# Mutating a nanobody against an Aha1-like domain

The target is an Activator of Hsp90 ATPase homologue 1/2-like C-terminal domain-containing protein, and the binder is a nanobody.

Target sequence: MSLTLELDYQYATSVEKLWSALTDSSKLAKWVANIHTGQGMENDFKPVVGHRFQFRTQPTEYWDGIIKGEVLIVEEPHRLSYTWESGEKHAVTWTLHDLGNGKVNLHLEQTGISNPQALAGAKYGWSKWCEGLEKLLA

Starting nanobody: QVQLVETGGGLVQPGGSLKLSCAASGSGISDYVFGWYRQAPGKQRELVATMVIDERIDSEDSVKGRFTISRDNAKNTVYLQMNSLKPEDTAVYYCNAWPIFADTTQYWGQGTQVTVSS

Computed backbone of the complex, before any changes:
């Protein structure tokens, strides 16, 4: 059985600034961070369909500290999708909706999750990162 | 690498309370998402509570606020406080641990029986 995580966040920003924060490797490193240390993850992300990327952080006893993926969809500035694998392979899709009045809704969809605890872990992880994203955009 | 042992089950009257413990050994518990599951005879195993790191995620949605998950990292132990127990809560209760940001490897305890009957 495959589970889907869906989250929505609203940011006081432009769609262009939010897109840049989702796709520029140096900006990604400011909010996609090691949850335990807060240190940004080194990465080589590029918003190019077929590009393979990695996010790297300190290994733990049971995880090599690597999240890897391949870019699937780039529809600038509204839709970005890629695979997302730190063990189990998932698909992540971001959708940006300009709400007007200087606000943008960011919709996250993550599919391929195998059980409720993995869903809970993913929800926690993205929630912490999206708090950091808000600070970057402010 | 993590071994889980549940304790605290037993026979209890309707309306009573029990506190289940899940002792972890082998590795520290701070990097896992913990879940309590239950399985009644002839039914599928169902999740009743989840906790990630120090944050309780689903305690209010499961069993209508009667069950509370908590942890003590110094003792490597996760708990399930069960209040206002009903006969329908009768089941074997399992602790489960899933590493955060890891592969599909997960760990199950062997379970502890909870029986709610008059």
């Amino acid at each position: 059985m495959s589970l889907t995580l869906e989250l929505d966040y609203q940011y006081a920003t432009s769609v262009e600034k939010l897109w840049s924060a989702l796709t520029d490797s140096s900006k990604l490193a400011k909010w996609v961070a090691n949850i335990h240390t807060g240190q940004g993850m080194e990465n080589d992300f590029k918003p190019v369909v077929g590009h393979r990327f990695q996010f790297r952080t300190q290994p733990t006893e049971y995880w090599d500290g690597i999240i890897k993926g391949e870019v699937l969809i780039v529809e600038e500035p509204h839709r970005l999708s890629y695979t997302w694998e730190s063990g189990e392979k998932h698909a992540v899709t971001w959708t940006l909706h300009d709400l007007g009045n200087g606000k943008v809704n960011l919709h996250l969809e993550q599919t391929g999750i195998s059980n409720p605890q993995a869903l809970a872990g993913a929800k926690y992880g993205w929630s912490k990162w999206c708090e950091g994203l808000e600070k970057l955009l402010a | 690498q993590v071994q889980l042992v549940e304790t605290g089950g037993g026979l209890v009257q309707p309306g009573g309370s029990l506190k289940l413990s899940c002792a972890a050994s082998g590795s520290g518990i701070s990097d896992y998402v913990f879940g309590w599951y239950r399985q009644a005879p002839g039914k599928q195993r169902e999740l009743v509570a989840t906790m990630v790191i120090d944050e309780r995620i689903d305690s209010e949605d499961s069993v209508k606020g009667r069950f509370t998950i908590s942890r003590d990292n110094a003792k490597n132990t996760v708990y399930l406080q069960m209040n206002s127990l009903k006969p329908e809560d009768t089941a074997v209760y399992y602790c489960n641990a899933w590493p955060i940001f890891a592969d599909t490897t997960q760990y199950w305890g062997q379970g502890t029986q909870v029986t709610v009957s008059s």

The site combines a helical stretch of the target, Pro116 to Trp129, with loops carrying Ile35, His36, Tyr62, Trp63 and Ser86 to Glu88. Mutations are all in the nanobody, which is numbered sequentially along its chain. The structures and every effect on binding come from computer prediction, not from experiment.

## G28S

G28S leaves predicted affinity essentially unchanged and is not kept. Neither glycine nor serine at this CDR1 position makes a lasting contact with the target.

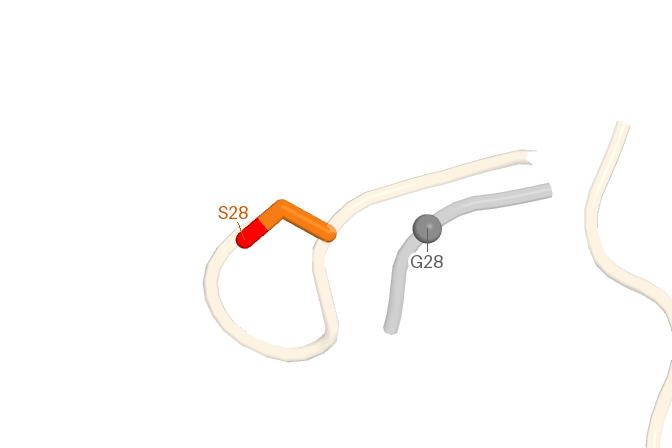
G28S has no target residue near enough to draw; close-ups show old side chains in gray, new ones in orange and target residues in blue. Each close-up shows one of several predicted models, with close polar atoms joined by dashes; the text goes by what most predictions agree on, which may be fewer bonds.

## I100F

I100F gives a predicted gain and becomes the working design. In CDR3, isoleucine had no stable partner, whereas phenylalanine reaches target Ile35, Gly121 and Tyr124. Glycine leaves an open patch on a helix, which the flat ring plausibly covers.

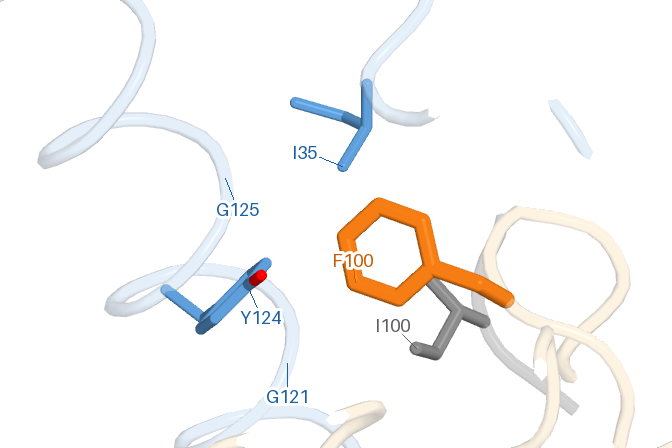
I100F with target Ile35, Gly121, Tyr124 and Gly125.

## W98L

Predicted affinity rises sharply with W98L, which is carried forward. Leucine gives up tryptophan's contact with target Asn115 but holds Gln117 and Ala118. Binder Val33 recovers a backbone hydrogen bond to Gln117, and binder Ala102 gains one to target Ser86. The smaller side chain may let CDR3 settle more comfortably.

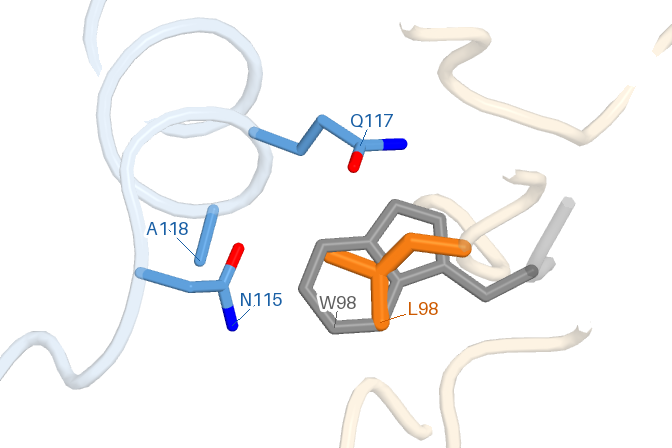
W98L with target Asn115, Gln117 and Ala118.

## D54I/D103Y

This candidate underperforms badly in silico and is dropped. In CDR2, Ile54 cannot make aspartate's hydrogen bond to target Tyr124. In CDR3, Tyr103 removes a like-charge pairing with target Glu88 and spreads over Ser86, His90 and Ala118, but loses the hydrogen bond to the Glu88 backbone. Either lost bond could contribute.

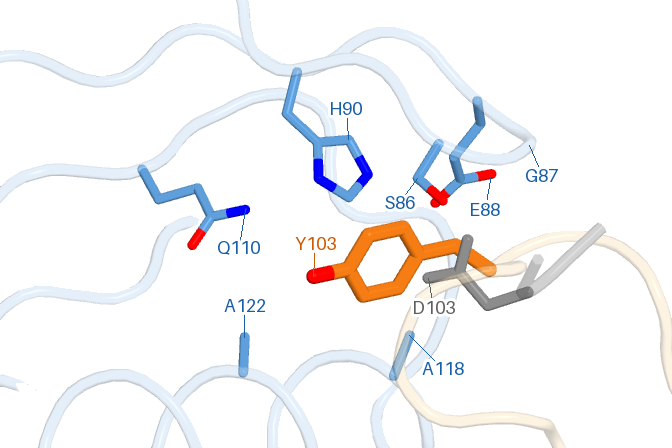
D103Y with target Ser86, Glu88, His90 and Ala118.

## I53G/F101Y

The predicted effect of I53G/F101Y is neutral, so the working design stands. Gly53 all but abandons target Tyr124, while Tyr101 adds a hydrogen bond to the target's Ile35 backbone and reaches His36 and Met41. The changes may cancel, or both may be minor.

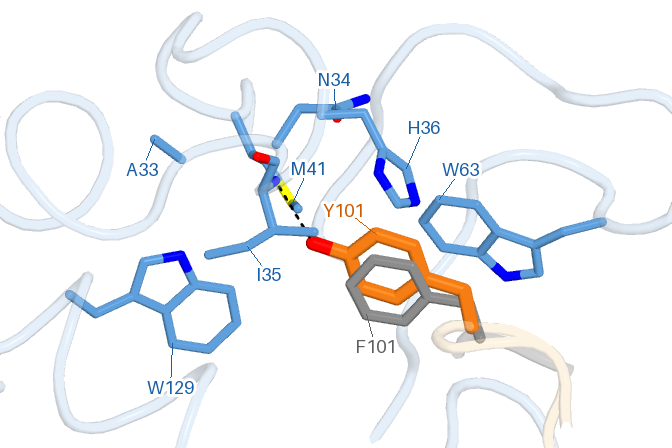
F101Y with target Ile35, His36, Met41 and Trp63.

## F101Y/A102N

F101Y/A102N outperforms the working design in silico and replaces it. Tyr101 again bonds to the target's Ile35 backbone, keeping its ring against Trp63. Asn102 trades alanine's backbone bond with target Ser86, which Tyr101 now engages, for a hydrogen bond to the Tyr62 backbone. Polar groups seem well suited to this exposed main chain, though neither mutation is tested alone.

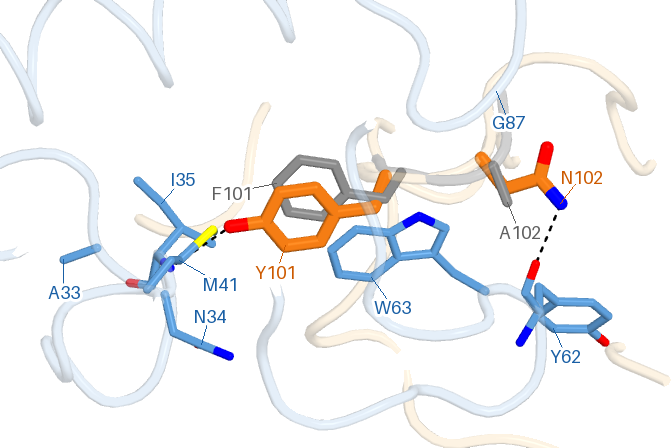
F101Y/A102N with target Ile35, Met41, Tyr62, Trp63 and Gly87.

## F100R/Y101R

A large predicted loss follows F100R/Y101R, and it is discarded. Arg100 retains target Gly121 but loses Ile35 and Tyr124, and Arg101 loses Met41 and the hydrogen bond to Ile35. Flexible, charged side chains are probably poor replacements for rings on this largely nonpolar surface.

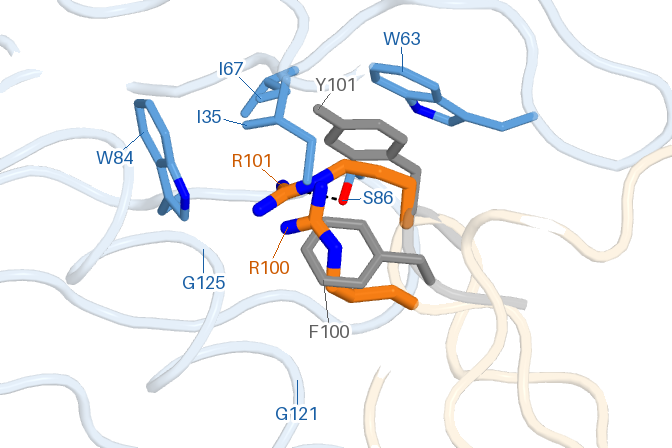
F100R/Y101R with target Ile35, Trp63, Ile67, Ser86 and Gly121.

## F100L/D103P

Predicted affinity falls steeply with F100L/D103P, which is also set aside. Leu100 reaches only target Gly121, suggesting that hydrophobicity alone cannot replace the ring. Pro103 keeps target Ala118 but forfeits the bond to the Glu88 backbone, and may also constrain the loop.

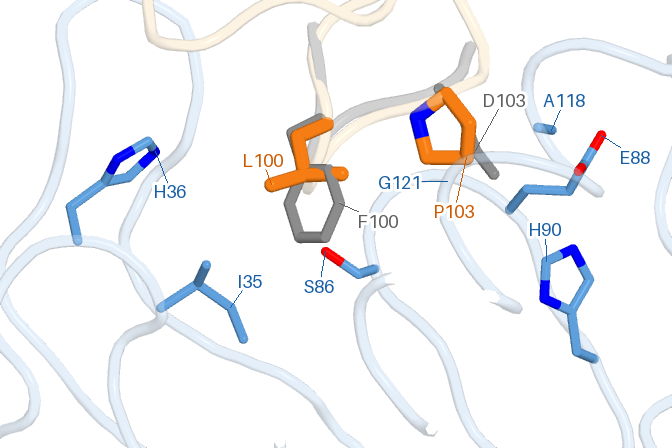
F100L/D103P with target Ile35, Glu88, Ala118 and Gly121.

## D54G

D54G alone produces a large predicted loss and is not kept. The hydrogen bond to target Tyr124 disappears, with no other contact changing. Aspartate may matter for that bond or for shaping the CDR2 turn, and either reading also fits the earlier D54I candidate.

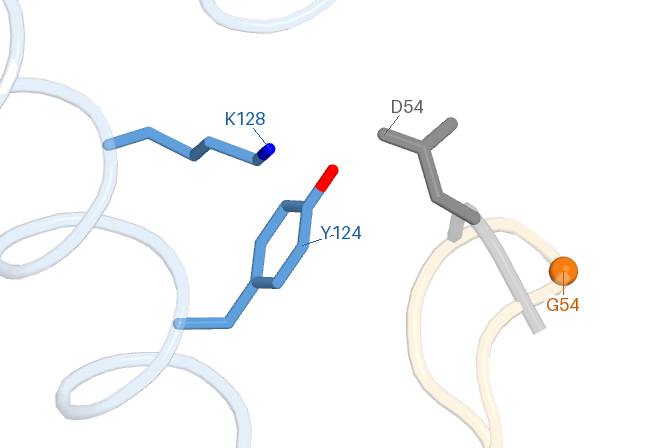
D54G with target Tyr124 and Lys128.

## Y32F

Y32F makes no clear predicted difference, and the working design stays. Either ring at this CDR1 position rests against target Tyr62, so the hydroxyl appears dispensable.

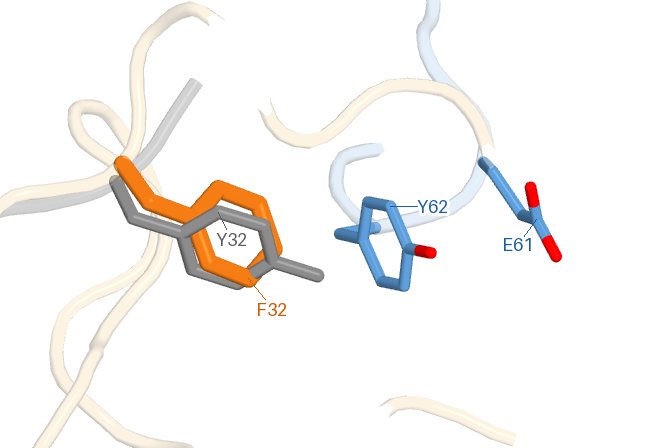
Y32F with target Glu61 and Tyr62.

## D31L/A97H

The predicted effect of D31L/A97H is strongly negative, and the pair is dropped. Leu31 still touches target His36 but cannot hydrogen-bond to it as aspartate did. His97, much bulkier than alanine, meets target Tyr62. The pose shifts, and binder Phe100 leaves target Gly121 and Tyr124, which may explain much of the loss.

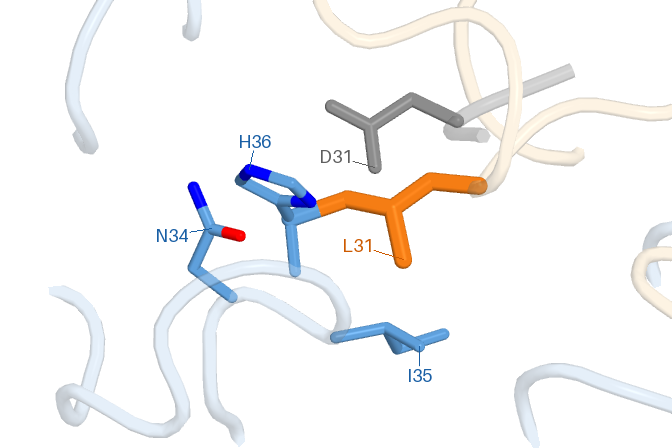
D31L with target Asn34, Ile35 and His36, the old binder laid onto the new pose.

## Y32F/E55V/N96S/T105L

Together these mutations yield a predicted gain and form the new working design. Val55 in CDR2 and Leu105 in CDR3 replace unengaged polar residues with nonpolar ones that lie against target Tyr124 and Tyr62, respectively. Ser96 preserves asparagine's hydrogen bonding to target Gln117 and adds a backbone bond, while Phe32 stays on Tyr62. Covering the tyrosines plausibly helps, but the credit cannot be divided.

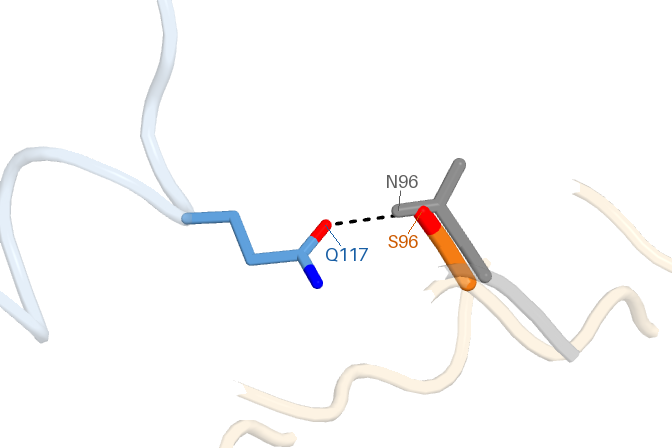
N96S with target Gln117.

## I53V

Predicted affinity holds level with I53V, which is not adopted. Valine meets target Tyr124 as isoleucine does, so the extra methyl group seems to add little.

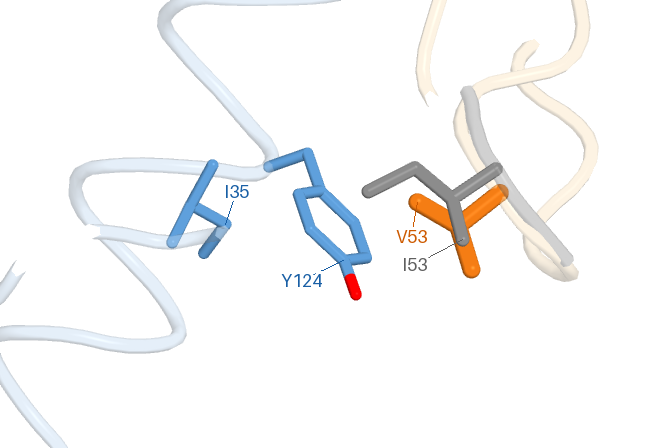
I53V with target Ile35 and Tyr124.

## V33L/V55F/F100M/T104P

This combination underperforms in silico and is left behind. Leu33 touches target Gly121 but loses valine's backbone bond to Gln117. Phe55 fails to hold target Tyr124, and Met100 keeps Gly121 without Ile35 or Tyr124. Pro104 adds target Glu88 to threonine's Gly87 contact, apparently too little to compensate.

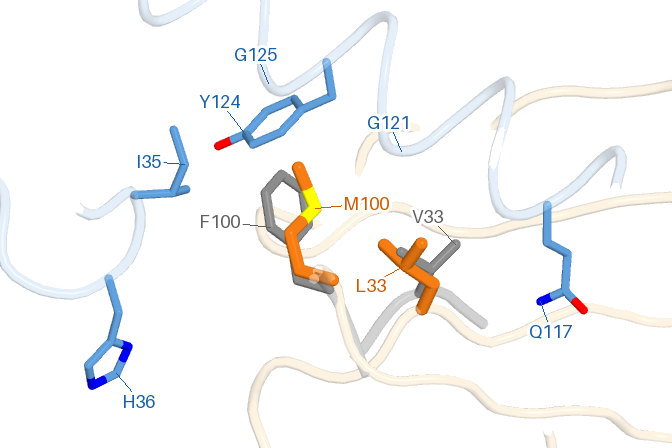
V33L and F100M with target Ile35, Gln117, Gly121 and Tyr124.

## F34M/I53G

The predicted effect of F34M/I53G is positive, and both are carried forward. In CDR1, Met34 only grazes target Gln117, as phenylalanine did, and Gly53 largely withdraws from target Tyr124. Hydrogen bonds rearrange between the binder's N-terminal region and target Glu61 and Tyr62, but the contacts offer no clear explanation for the gain.

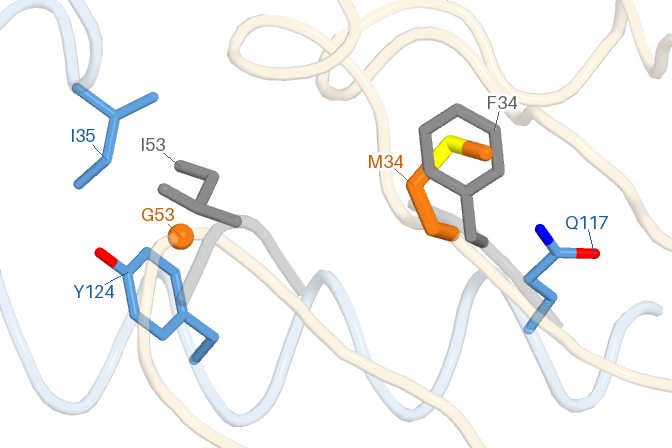
F34M/I53G with target Ile35, Gln117 and Tyr124.

## G35N/V52T/F100Y/L105I

Predicted affinity drops heavily with this set, so the working design is retained. Tyr100 hydrogen-bonds to the backbone of target Gly121 and Gly125 but loses Tyr124. Thr52 keeps Tyr124 and adds Gly121, while Ile105 nearly lets go of target Tyr62. Asn35 now presses against target Gln117 and may crowd it, since binder Val33 and Tyr37 both lose interactions there. No single culprit can be assigned.

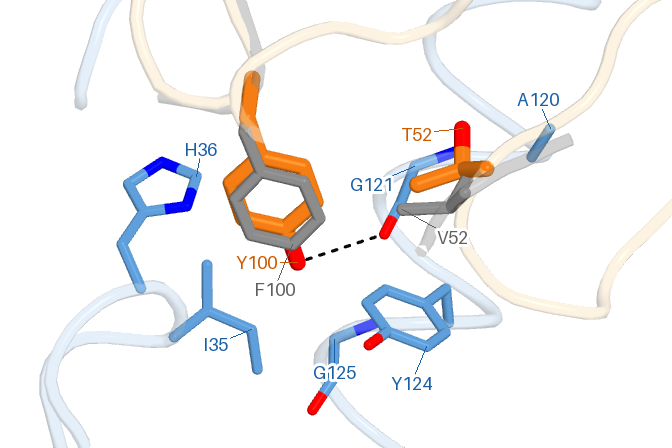
V52T and F100Y with target Ile35, Gly121, Tyr124 and Gly125.

## What the target asks of a binder

The best design carries Y32F/F34M/I53G/E55V/N96S/W98L/I100F/F101Y/A102N/T105L. It far outperforms the starting nanobody in silico, and its interface is modelled with confidence.

Final sequence: QVQLVETGGGLVQPGGSLKLSCAASGSGISDFVMGWYRQAPGKQRELVATMVGDVRIDSEDSVKGRFTISRDNAKNTVYLQMNSLKPEDTAVYYCSALPFYNDTLQYWGQGTQVTVSS

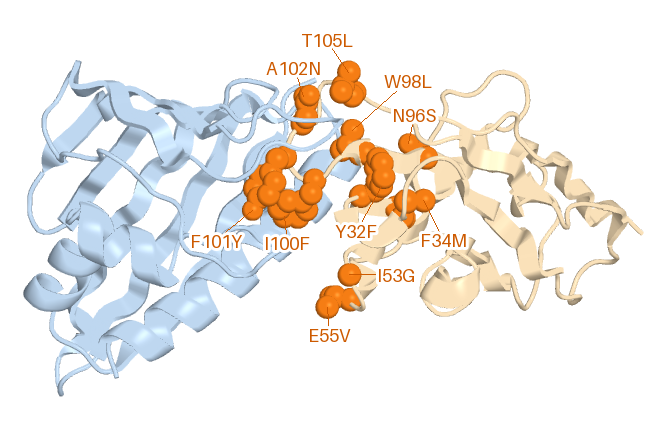
The final complex, with the target pale blue, the binder pale orange and side chains that differ from the start as orange spheres.

The predictions favor an interface centered on CDR3. Binder position 100 suits phenylalanine, spanning target Ile35, Gly121 and Tyr124, and position 98 suits leucine over tryptophan. Binder Tyr101, Asn102 and Asp103 supply hydrogen bonds to the backbone of the target's loops. Target Gln117 takes hydrogen bonds from binder Val33, Tyr37, Ser96 and Gln106, and target His36 takes one from binder Asp31. Nonpolar side chains at binder 52 and 55 cover target Tyr124, and those at 32 and 105 cover target Tyr62.

The predictions also favor keeping binder Asp54, even though its bond to target Tyr124 is absent from the final model. They argue against added bulk around target Gln117, arginines at binder 100 and 101, and replacing binder Phe100, Asp31 or Asp103, although those warnings rest mostly on combined mutations.